The starting design was a 119-residue nanobody against a ribosomal protein/NADH dehydrogenase domain-containing protein from Malassezia. All structures and binding effects described here were computed rather than observed.

Target: MSSVLSKAFPAVVKEIRLHLSPTGTGSAGARKFLETNYKTIKQNNPNLPFLVREAEKTPARLIMRMERGAERDVDINALEPRAIEKKIAELLK

Starting design: QVQLVESGGGLVQAGGSLRLSCTASGRTSGIATMAWFRQAPGKEREFLATVFWSLGRTYYMDSVKGRFTISRDKGKNTVYLQMDSLKPEDTAVYYCTADVEDDPDPIYWGQGTQVTVSS

Computed backbone of the complex, before any changes:
């Protein structure tokens, strides 16, 4: 399986934040995405902050902080893991 | 600022066990995750395990799943790595890390503790 996650993210990416619910159905895909990919992301990006915020009733959302404080974000609520990966690839372009 | 200090490394025979500890001090209220990495001489740093600080969710690299267990004690600001069934291939410097929310430099690393597994 080819994946944007199999290599380190571009150096312009300075931080990734992931917000989701520990129990909500809208975050089920995001929870599964983490279960599958968290280890690979940390292995390939040991010095990239990957901040996961779990809170009740939180819609799933991914935020990338880029150089000079610019942020790109995407609603990943109700997305399946492959769709989340595709969104990440789109943010990196 | 957060400071991380690892302890518990040492020499152990293959098949044995060690428990590593890492204690955080300083501005610890923002700790979101703590994790363990290791680095053997001449090799790239390897992710081993992480624990999310608030709810205790854990993730493991496949190579150590079932042999290593990460846990935390929030009251002591301490993360542990229980290492069982140790192999010579586990010989490395083991590093603790912390990801800290609302910090301008949000990843902190400890100094490392040596683990040596002899046959």
């Amino acid at each position: 399986m080819s994946s944007v996650l199999s290599k380190a993210f571009p150096a312009v990416v300075k931080e990734i934040r992931l917000h989701l619910s520990p129990t909500g159905t809208g975050s089920a895909g995001a929870r599964k995405f983490l279960e599958t990919n968290y280890k690979t992301i940390k292995q390939n990006n040991p010095n990239l902050p990957f901040l996961v915020r779990e809170a009740e009733k939180t819609p799933a959302r991914l935020i990338m902080r880029m150089e000079r404080g610019a942020e790109r974000d995407v609603d990943i609520n109700a997305l399946e893991p492959r769709a989340i990966e595709k969104k990440i690839a789109e943010l990196l372009k | 600022q957060v400071q991380l200090v690892e302890s518990g490394g040492g020499l152990v025979q293959a098949g044995g066990s060690l428990r590593l500890s890492c204690t955080a001090s300083g501005r610890t209220s923002g700790i979101a995750t703590m994790a363990w990495f290791r680095q053997a001489p001449g090799k790239e740093r390897e992710f081993l395990a992480t624990v999310f600080w608030s709810l205790g969710r854990t993730y493991y690299m496949d190579s150590v799943k079932g042999r290593f267990t990460i846990s935390r004690d929030k009251g002591k600001n301490t993360v542990y790595l229980q290492m069982d069934s140790l192999k010579p291939e586990d010989t490395a410097v083991y590093y603790c890390t912390a990801d800290v929310e609302d910090d301008p430099d949000p990843i902190y690393w400890g100094q490392g503790t040596q683990v040596t597994v002899s046959s």

Numbering is sequential along each chain, not an antibody scheme. The binder's framework lay against a target helix, with its Phe47 resting on target Tyr38, Lys39, Lys42 and Gln43. CDR2 reached from that helix to the strand carrying target Val52 and Glu54. CDR3 covered the target's Asn47 to Pro49 loop and formed salt bridges with its Lys42 and Arg53. Each mutant was built on and compared with the reference, the best design so far.

## Mutant 1

Phenylalanine 52 to threonine, leucine 55 to threonine and aspartate 99 to methionine came first. Binder Phe52 had touched target Tyr38 and Val52, binder Leu55 target Pro22 and Glu54, and binder Asp99 target Lys42 and Leu51. These mutations yielded a far looser predicted binder. No reliable pose emerged, but losing both an aromatic ring and the salt bridge to target Lys42 was a plausible cause.

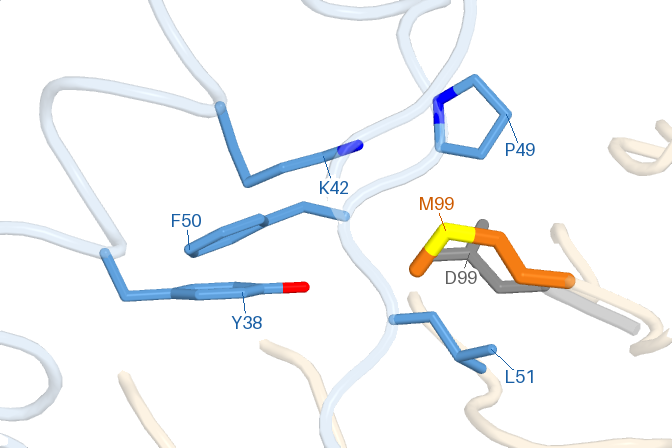
Aspartate 99 to methionine near target Lys42 and Leu51, with the old side chain gray, the new orange and target residues blue. Only one of the repeated predictions is pictured each time, with dashes for its possible hydrogen bonds; the text counts only contacts that most of the models share.

## Mutant 2

Phenylalanine 52 to arginine and aspartate 99 to methionine accompanied proline 106 to valine, whose ring had rested on target Pro49. Once mutated, the binder was expected to grip far more loosely than the reference. Its placement was uncertain, and suspicion fell on the two positions shared with mutant 1.

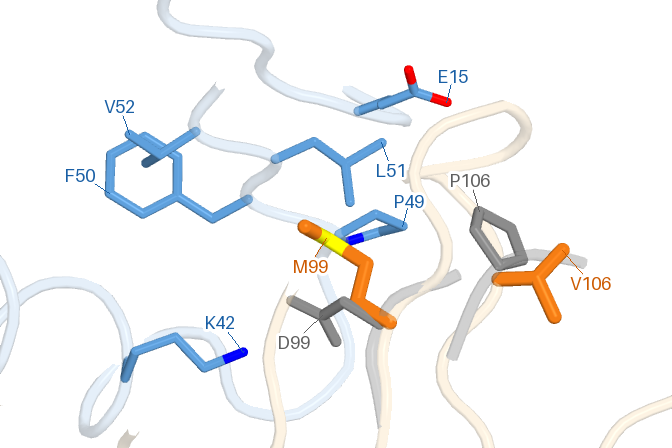
Aspartate 99 to methionine and proline 106 to valine, overlaid on the reference pose near target Lys42 and Pro49.

## Mutant 3

Arginine 57 to serine, aspartate 99 to asparagine and glutamate 101 to methionine replaced the salt-bridge partners of target Glu54, Lys42 and Arg53, respectively. By the model's reckoning, this was a much weaker binder. Binder Ser57 made no lasting contact, while Asn99 and Met101 lay against target Leu51. Binder Asp102 picked up target Arg53, apparently too little to replace the lost charge pairs.

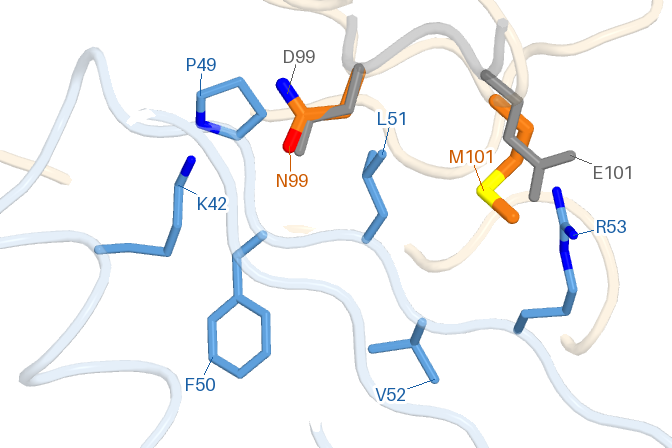
Aspartate 99 to asparagine and glutamate 101 to methionine near target Lys42, Leu51 and Arg53.

## Mutant 4

Phenylalanine 52 to lysine and leucine 55 to phenylalanine altered CDR2's hydrophobic contacts, and valine 100 to isoleucine changed a residue that had grazed target Leu51. Against the reference, this mutant lost heavily on predicted binding. It could not be placed reliably; a charge in the greasy site beside target Tyr38 and Val52 may have been responsible.

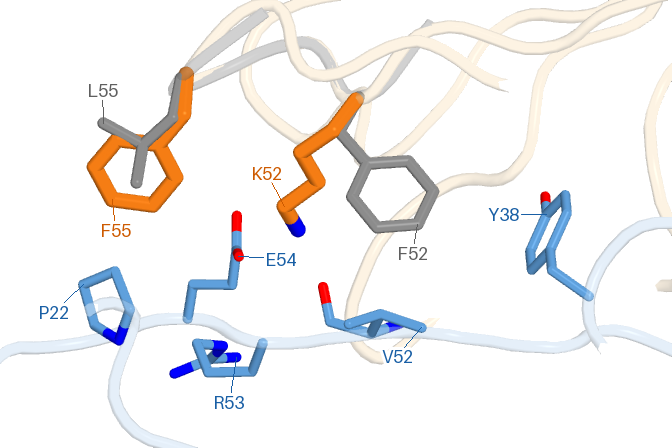
Phenylalanine 52 to lysine and leucine 55 to phenylalanine, overlaid on the reference pose near target Pro22, Tyr38 and Val52.

## Mutant 5

Phenylalanine 52 to tyrosine and arginine 57 to leucine came with isoleucine 107 to methionine, which changed a contact with target Asn47, Leu48 and Pro49. The computed result was a large loss of binding. Binder Tyr52 and Met107 still lay against the target, but Leu57 only brushed target Glu54, and binder Trp109 left target Pro46. The missing salt bridge probably contributed.

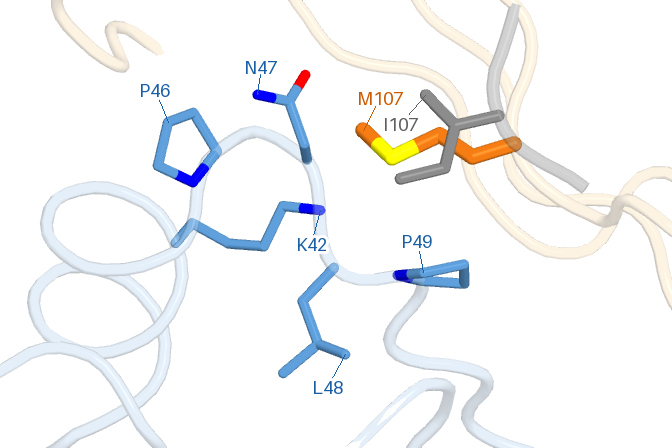
Isoleucine 107 to methionine beside target Pro46, Asn47 and Pro49.

## Mutant 6

Arginine 57 to phenylalanine, aspartate 99 to glycine and isoleucine 107 to threonine changed the partners of target Glu54, Lys42 and the Asn47 loop. Together they yielded a much looser modelled binder. With no dependable pose, the removal of two salt bridges remained a tentative explanation.

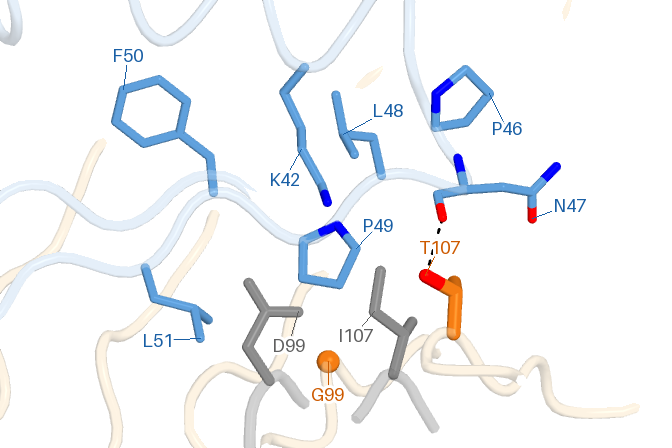
Isoleucine 107 to threonine and aspartate 99 to glycine near target Lys42, Asn47 and Pro49.

## Mutant 7

Threonine 50 to serine and phenylalanine 52 to tyrosine altered two neighbours of target Tyr38, the threonine having hydrogen-bonded to it. With both made, the binder was predicted to grip far more loosely. Binder Ser50 kept the hydrogen bond, but Tyr52 lay on target Val52 and Glu54, away from Tyr38. The fit here seemed sensitive even to conservative changes, although neither was tested alone.

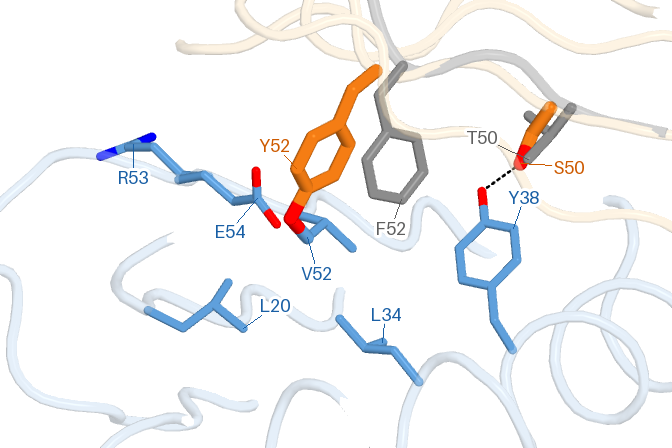
Phenylalanine 52 to tyrosine and threonine 50 to serine near target Tyr38, Val52 and Glu54.

## Mutant 8

Arginine 57 to phenylalanine and isoleucine 107 to aspartate replaced contacts with target Glu54 and the Asn47 loop. The model rated this a far weaker binder and found no convincing pose. The lost charge pair, or a new charge against a largely nonpolar loop, could have been the cause.

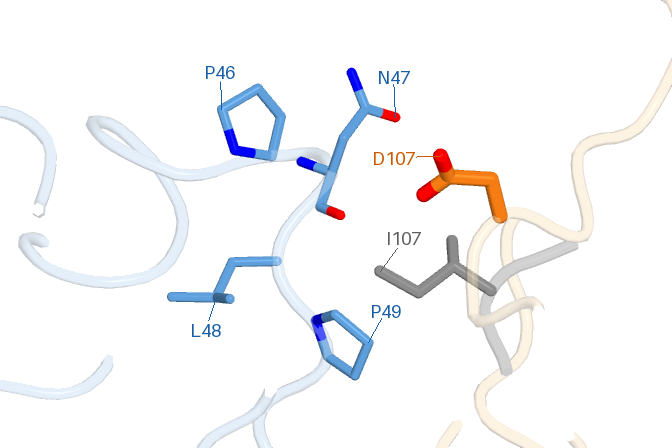
Isoleucine 107 to aspartate, overlaid on the reference pose beside target Pro46 to Pro49.

## Mutant 9

Serine 54 to arginine, arginine 57 to leucine and threonine 58 to isoleucine all fell in CDR2, and of the three old residues only Arg57 had held a steady contact, with target Glu54. The mutant lost by a wide margin on predicted binding. Binder Arg54 grazed target Arg53, binder Leu57 grazed target Glu54, and binder Ile58 stayed clear. An arginine elsewhere in the loop apparently could not stand in for the salt bridge.

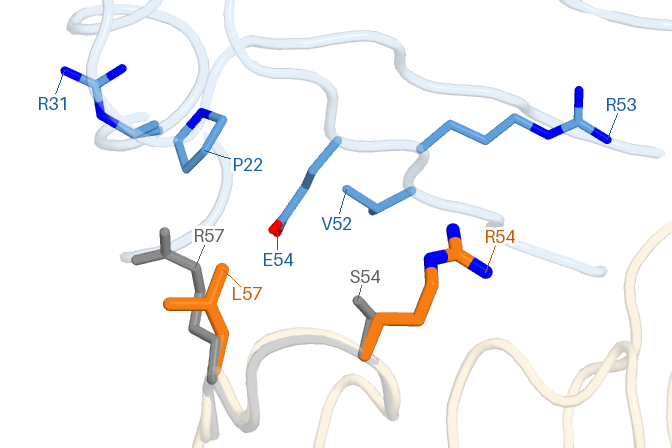
Arginine 57 to leucine and serine 54 to arginine near target Arg53 and Glu54.

## Mutant 10

Phenylalanine 52 to aspartate, arginine 57 to isoleucine and glutamate 101 to glutamine changed the partners of target Tyr38, Glu54 and Arg53. Computed binding fell far below the reference. No trustworthy pose resulted, perhaps because hydrophobic packing and charge pairing were removed together.

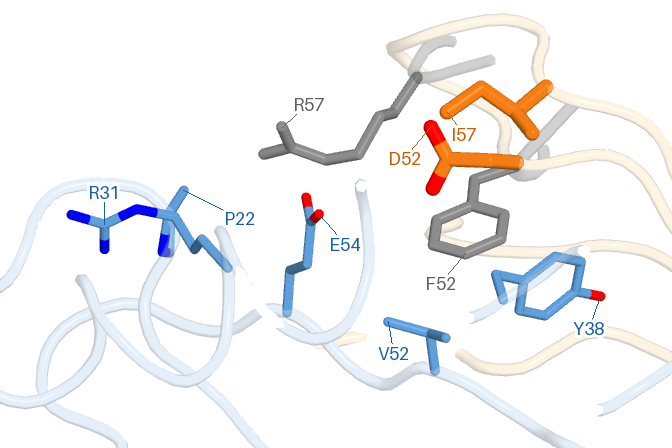
Phenylalanine 52 to aspartate and arginine 57 to isoleucine near target Tyr38, Val52 and Glu54.

## Mutant 11

Alanine 32 to glutamate changed a CDR1 residue with no steady contact, while proline 106 to glutamate and isoleucine 107 to threonine changed two neighbours of target Pro49. These mutations yielded a tighter predicted binder, which became the reference.

Binder Glu32 lay on target Leu51 and paired with target Arg53. Binder Thr107 hydrogen-bonded to the backbone of target Asn47, whereas binder Glu106 only skimmed that loop. Elsewhere, binder Asp105 gained a salt bridge to target Arg65. The new polar contacts plausibly outweighed the lost packing, though no single mutation could be credited.

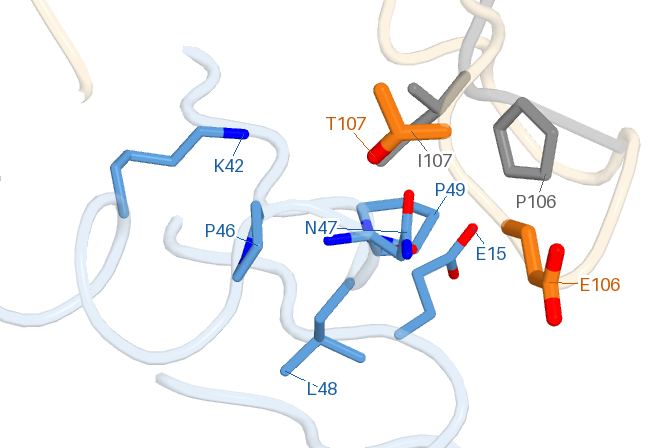
Isoleucine 107 to threonine and proline 106 to glutamate beside target Asn47 and Pro49.

## Mutant 12

Threonine 33 to glutamate changed a residue that had brushed target Tyr38 and Phe50 to Val52, and glutamate 101 to lysine reversed a charge paired with target Arg53. Once these were made, the binder was expected to grip more tightly, and both were carried forward.

Binder Glu33 formed a salt bridge with target Lys42, the likeliest source of the gain. Binder Lys101 hardly touched the target. Its former salt bridge may have been dispensable because binder Glu32 already engaged target Arg53.

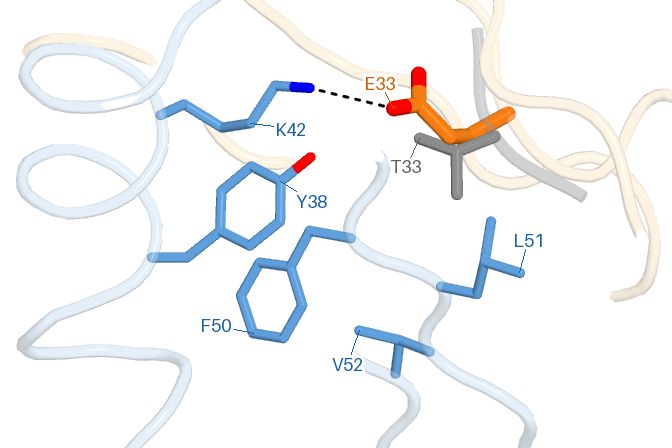
Threonine 33 to glutamate near target Tyr38 and Lys42.

## Mutant 13

Threonine 50 to tryptophan, aspartate 105 to tyrosine and glutamate 106 to tryptophan introduced three aromatics. The old residues had respectively hydrogen-bonded to target Tyr38, contacted target Lys14 and Arg65, and skimmed the target's Asn47 loop. By the model's reckoning, this was a far weaker binder. Its pose was unresolved; crowding, particularly against target Tyr38, was a reasonable guess.

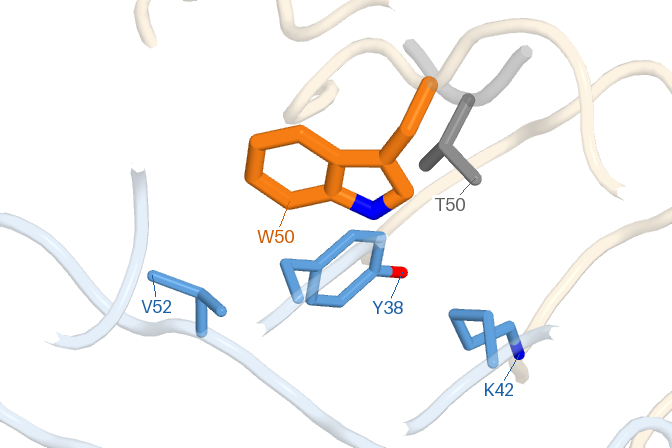
Threonine 50 to tryptophan near target Tyr38, Lys42 and Val52.

## Mutant 14

Glutamate 32 to aspartate shortened the partner of target Arg53, while leucine 55 to phenylalanine and arginine 57 to lysine changed two neighbours of target Glu54. The mutant roughly tied with the reference on predicted binding and was not kept. Binder Asp32 traded its salt bridge for a hydrogen bond to the backbone of target Val52, binder Phe55 lay on target Val52 and Glu54, and binder Lys57 paired with target Glu35. These exchanges seemed to balance.

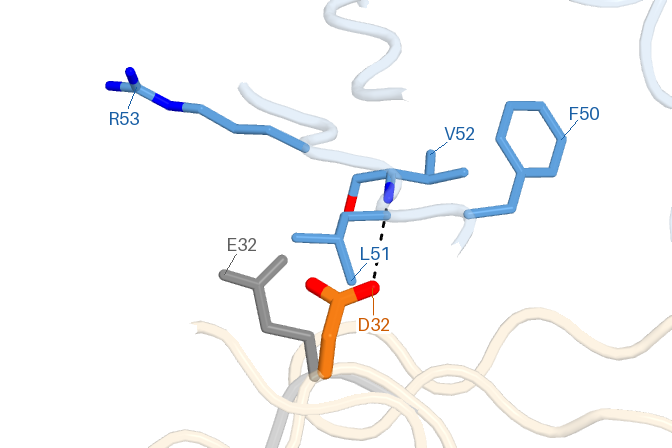
Glutamate 32 to aspartate near target Leu51, Val52 and Arg53.

## Mutant 15

Tryptophan 53 to threonine, leucine 55 to phenylalanine and aspartate 105 to glycine came together. The tryptophan had made no steady contact, the leucine had touched target Pro22 and Glu54, and the aspartate had paired with target Arg65. The computed result was a gain in binding, and this mutant became the reference.

Binder Phe55 kept the leucine's partners, and binder Gly105 formed a backbone-to-backbone hydrogen bond with target Lys14. Binder Glu33 replaced Thr50 in hydrogen-bonding to target Tyr38, and binder Ser54 reached the backbone of target Val52, although binder Thr107 lost one bond to target Asn47. The smaller residues may have let both loops settle more favorably.

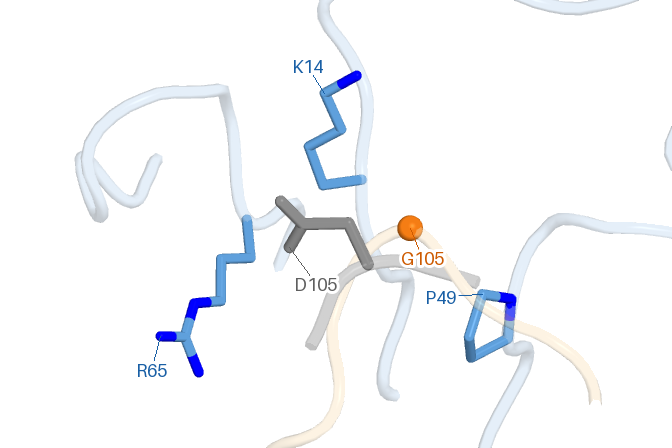
Aspartate 105 to glycine near target Lys14, Pro49 and Arg65.

## Mutant 16

Phenylalanine 52 to serine and tyrosine 59 to arginine replaced two rings on target Tyr38, and aspartate 103 to tyrosine changed a residue that had grazed target Glu15 and Pro49. They yielded a far looser predicted binder. Binder Ser52 merely brushed target Val52, binder Tyr103 made no lasting contact, and binder Glu33 lost its salt bridge to target Lys42. Binder Arg59 stayed on target Tyr38 and paired with target Glu54, but apparently could not replace the aromatic packing.

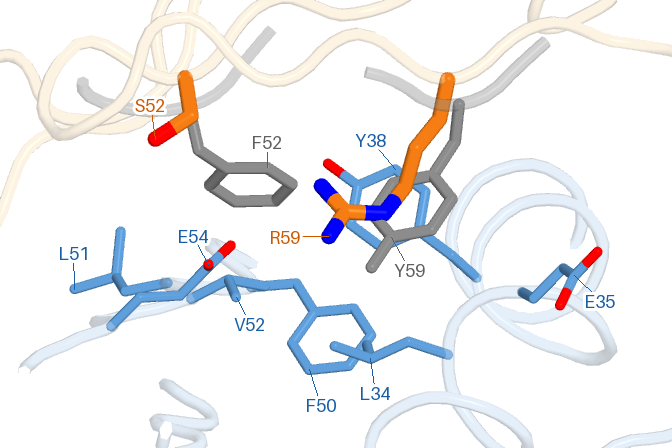
Tyrosine 59 to arginine and phenylalanine 52 to serine near target Tyr38, Val52 and Glu54.

## The resulting design and the target's preferences

The best design was mutant 15, which carried the mutations of mutants 11 and 12 as well as its own. It was predicted to bind far better than the start, with a confidently modelled interface.

Final design: QVQLVESGGGLVQAGGSLRLSCTASGRTSGIEEMAWFRQAPGKEREFLATVFTSFGRTYYMDSVKGRFTISRDKGKNTVYLQMDSLKPEDTAVYYCTADVKDDPGETYWGQGTQVTVSS

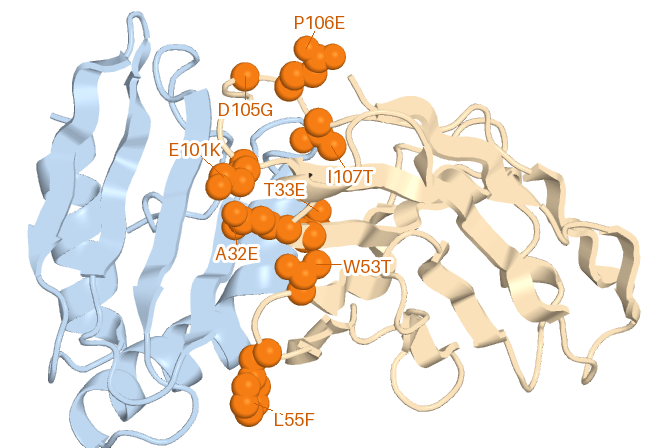
The final complex, with the target pale blue, the binder pale orange and side chains that differ from the start as orange spheres.

The predictions favored an aromatic core around target Tyr38, supplied by binder Phe47, Phe52 and Tyr59, with a small residue at binder position 50. Around it they favored matched charges: binder Glu33 and Asp99 at target Lys42, binder Glu32 at target Arg53, and binder Arg57 at target Glu54, though lysine at 57 was tolerated in one combination. At the edges, the favored design used binder Ser54, Gly105 and Thr107 to hydrogen-bond to the target's backbone, and binder Phe55 to cover target Pro22. The framework contacts, including binder Phe47 and Trp109, were never mutated, so their importance went untested.

The predictions argued against replacing binder Phe52, even with tyrosine, removing the charge at binder position 57 or 99, and adding bulky aromatics at binder positions 50, 105 and 106 together. Every mutant combined several mutations, so these preferences were inferred from combinations rather than isolated one by one.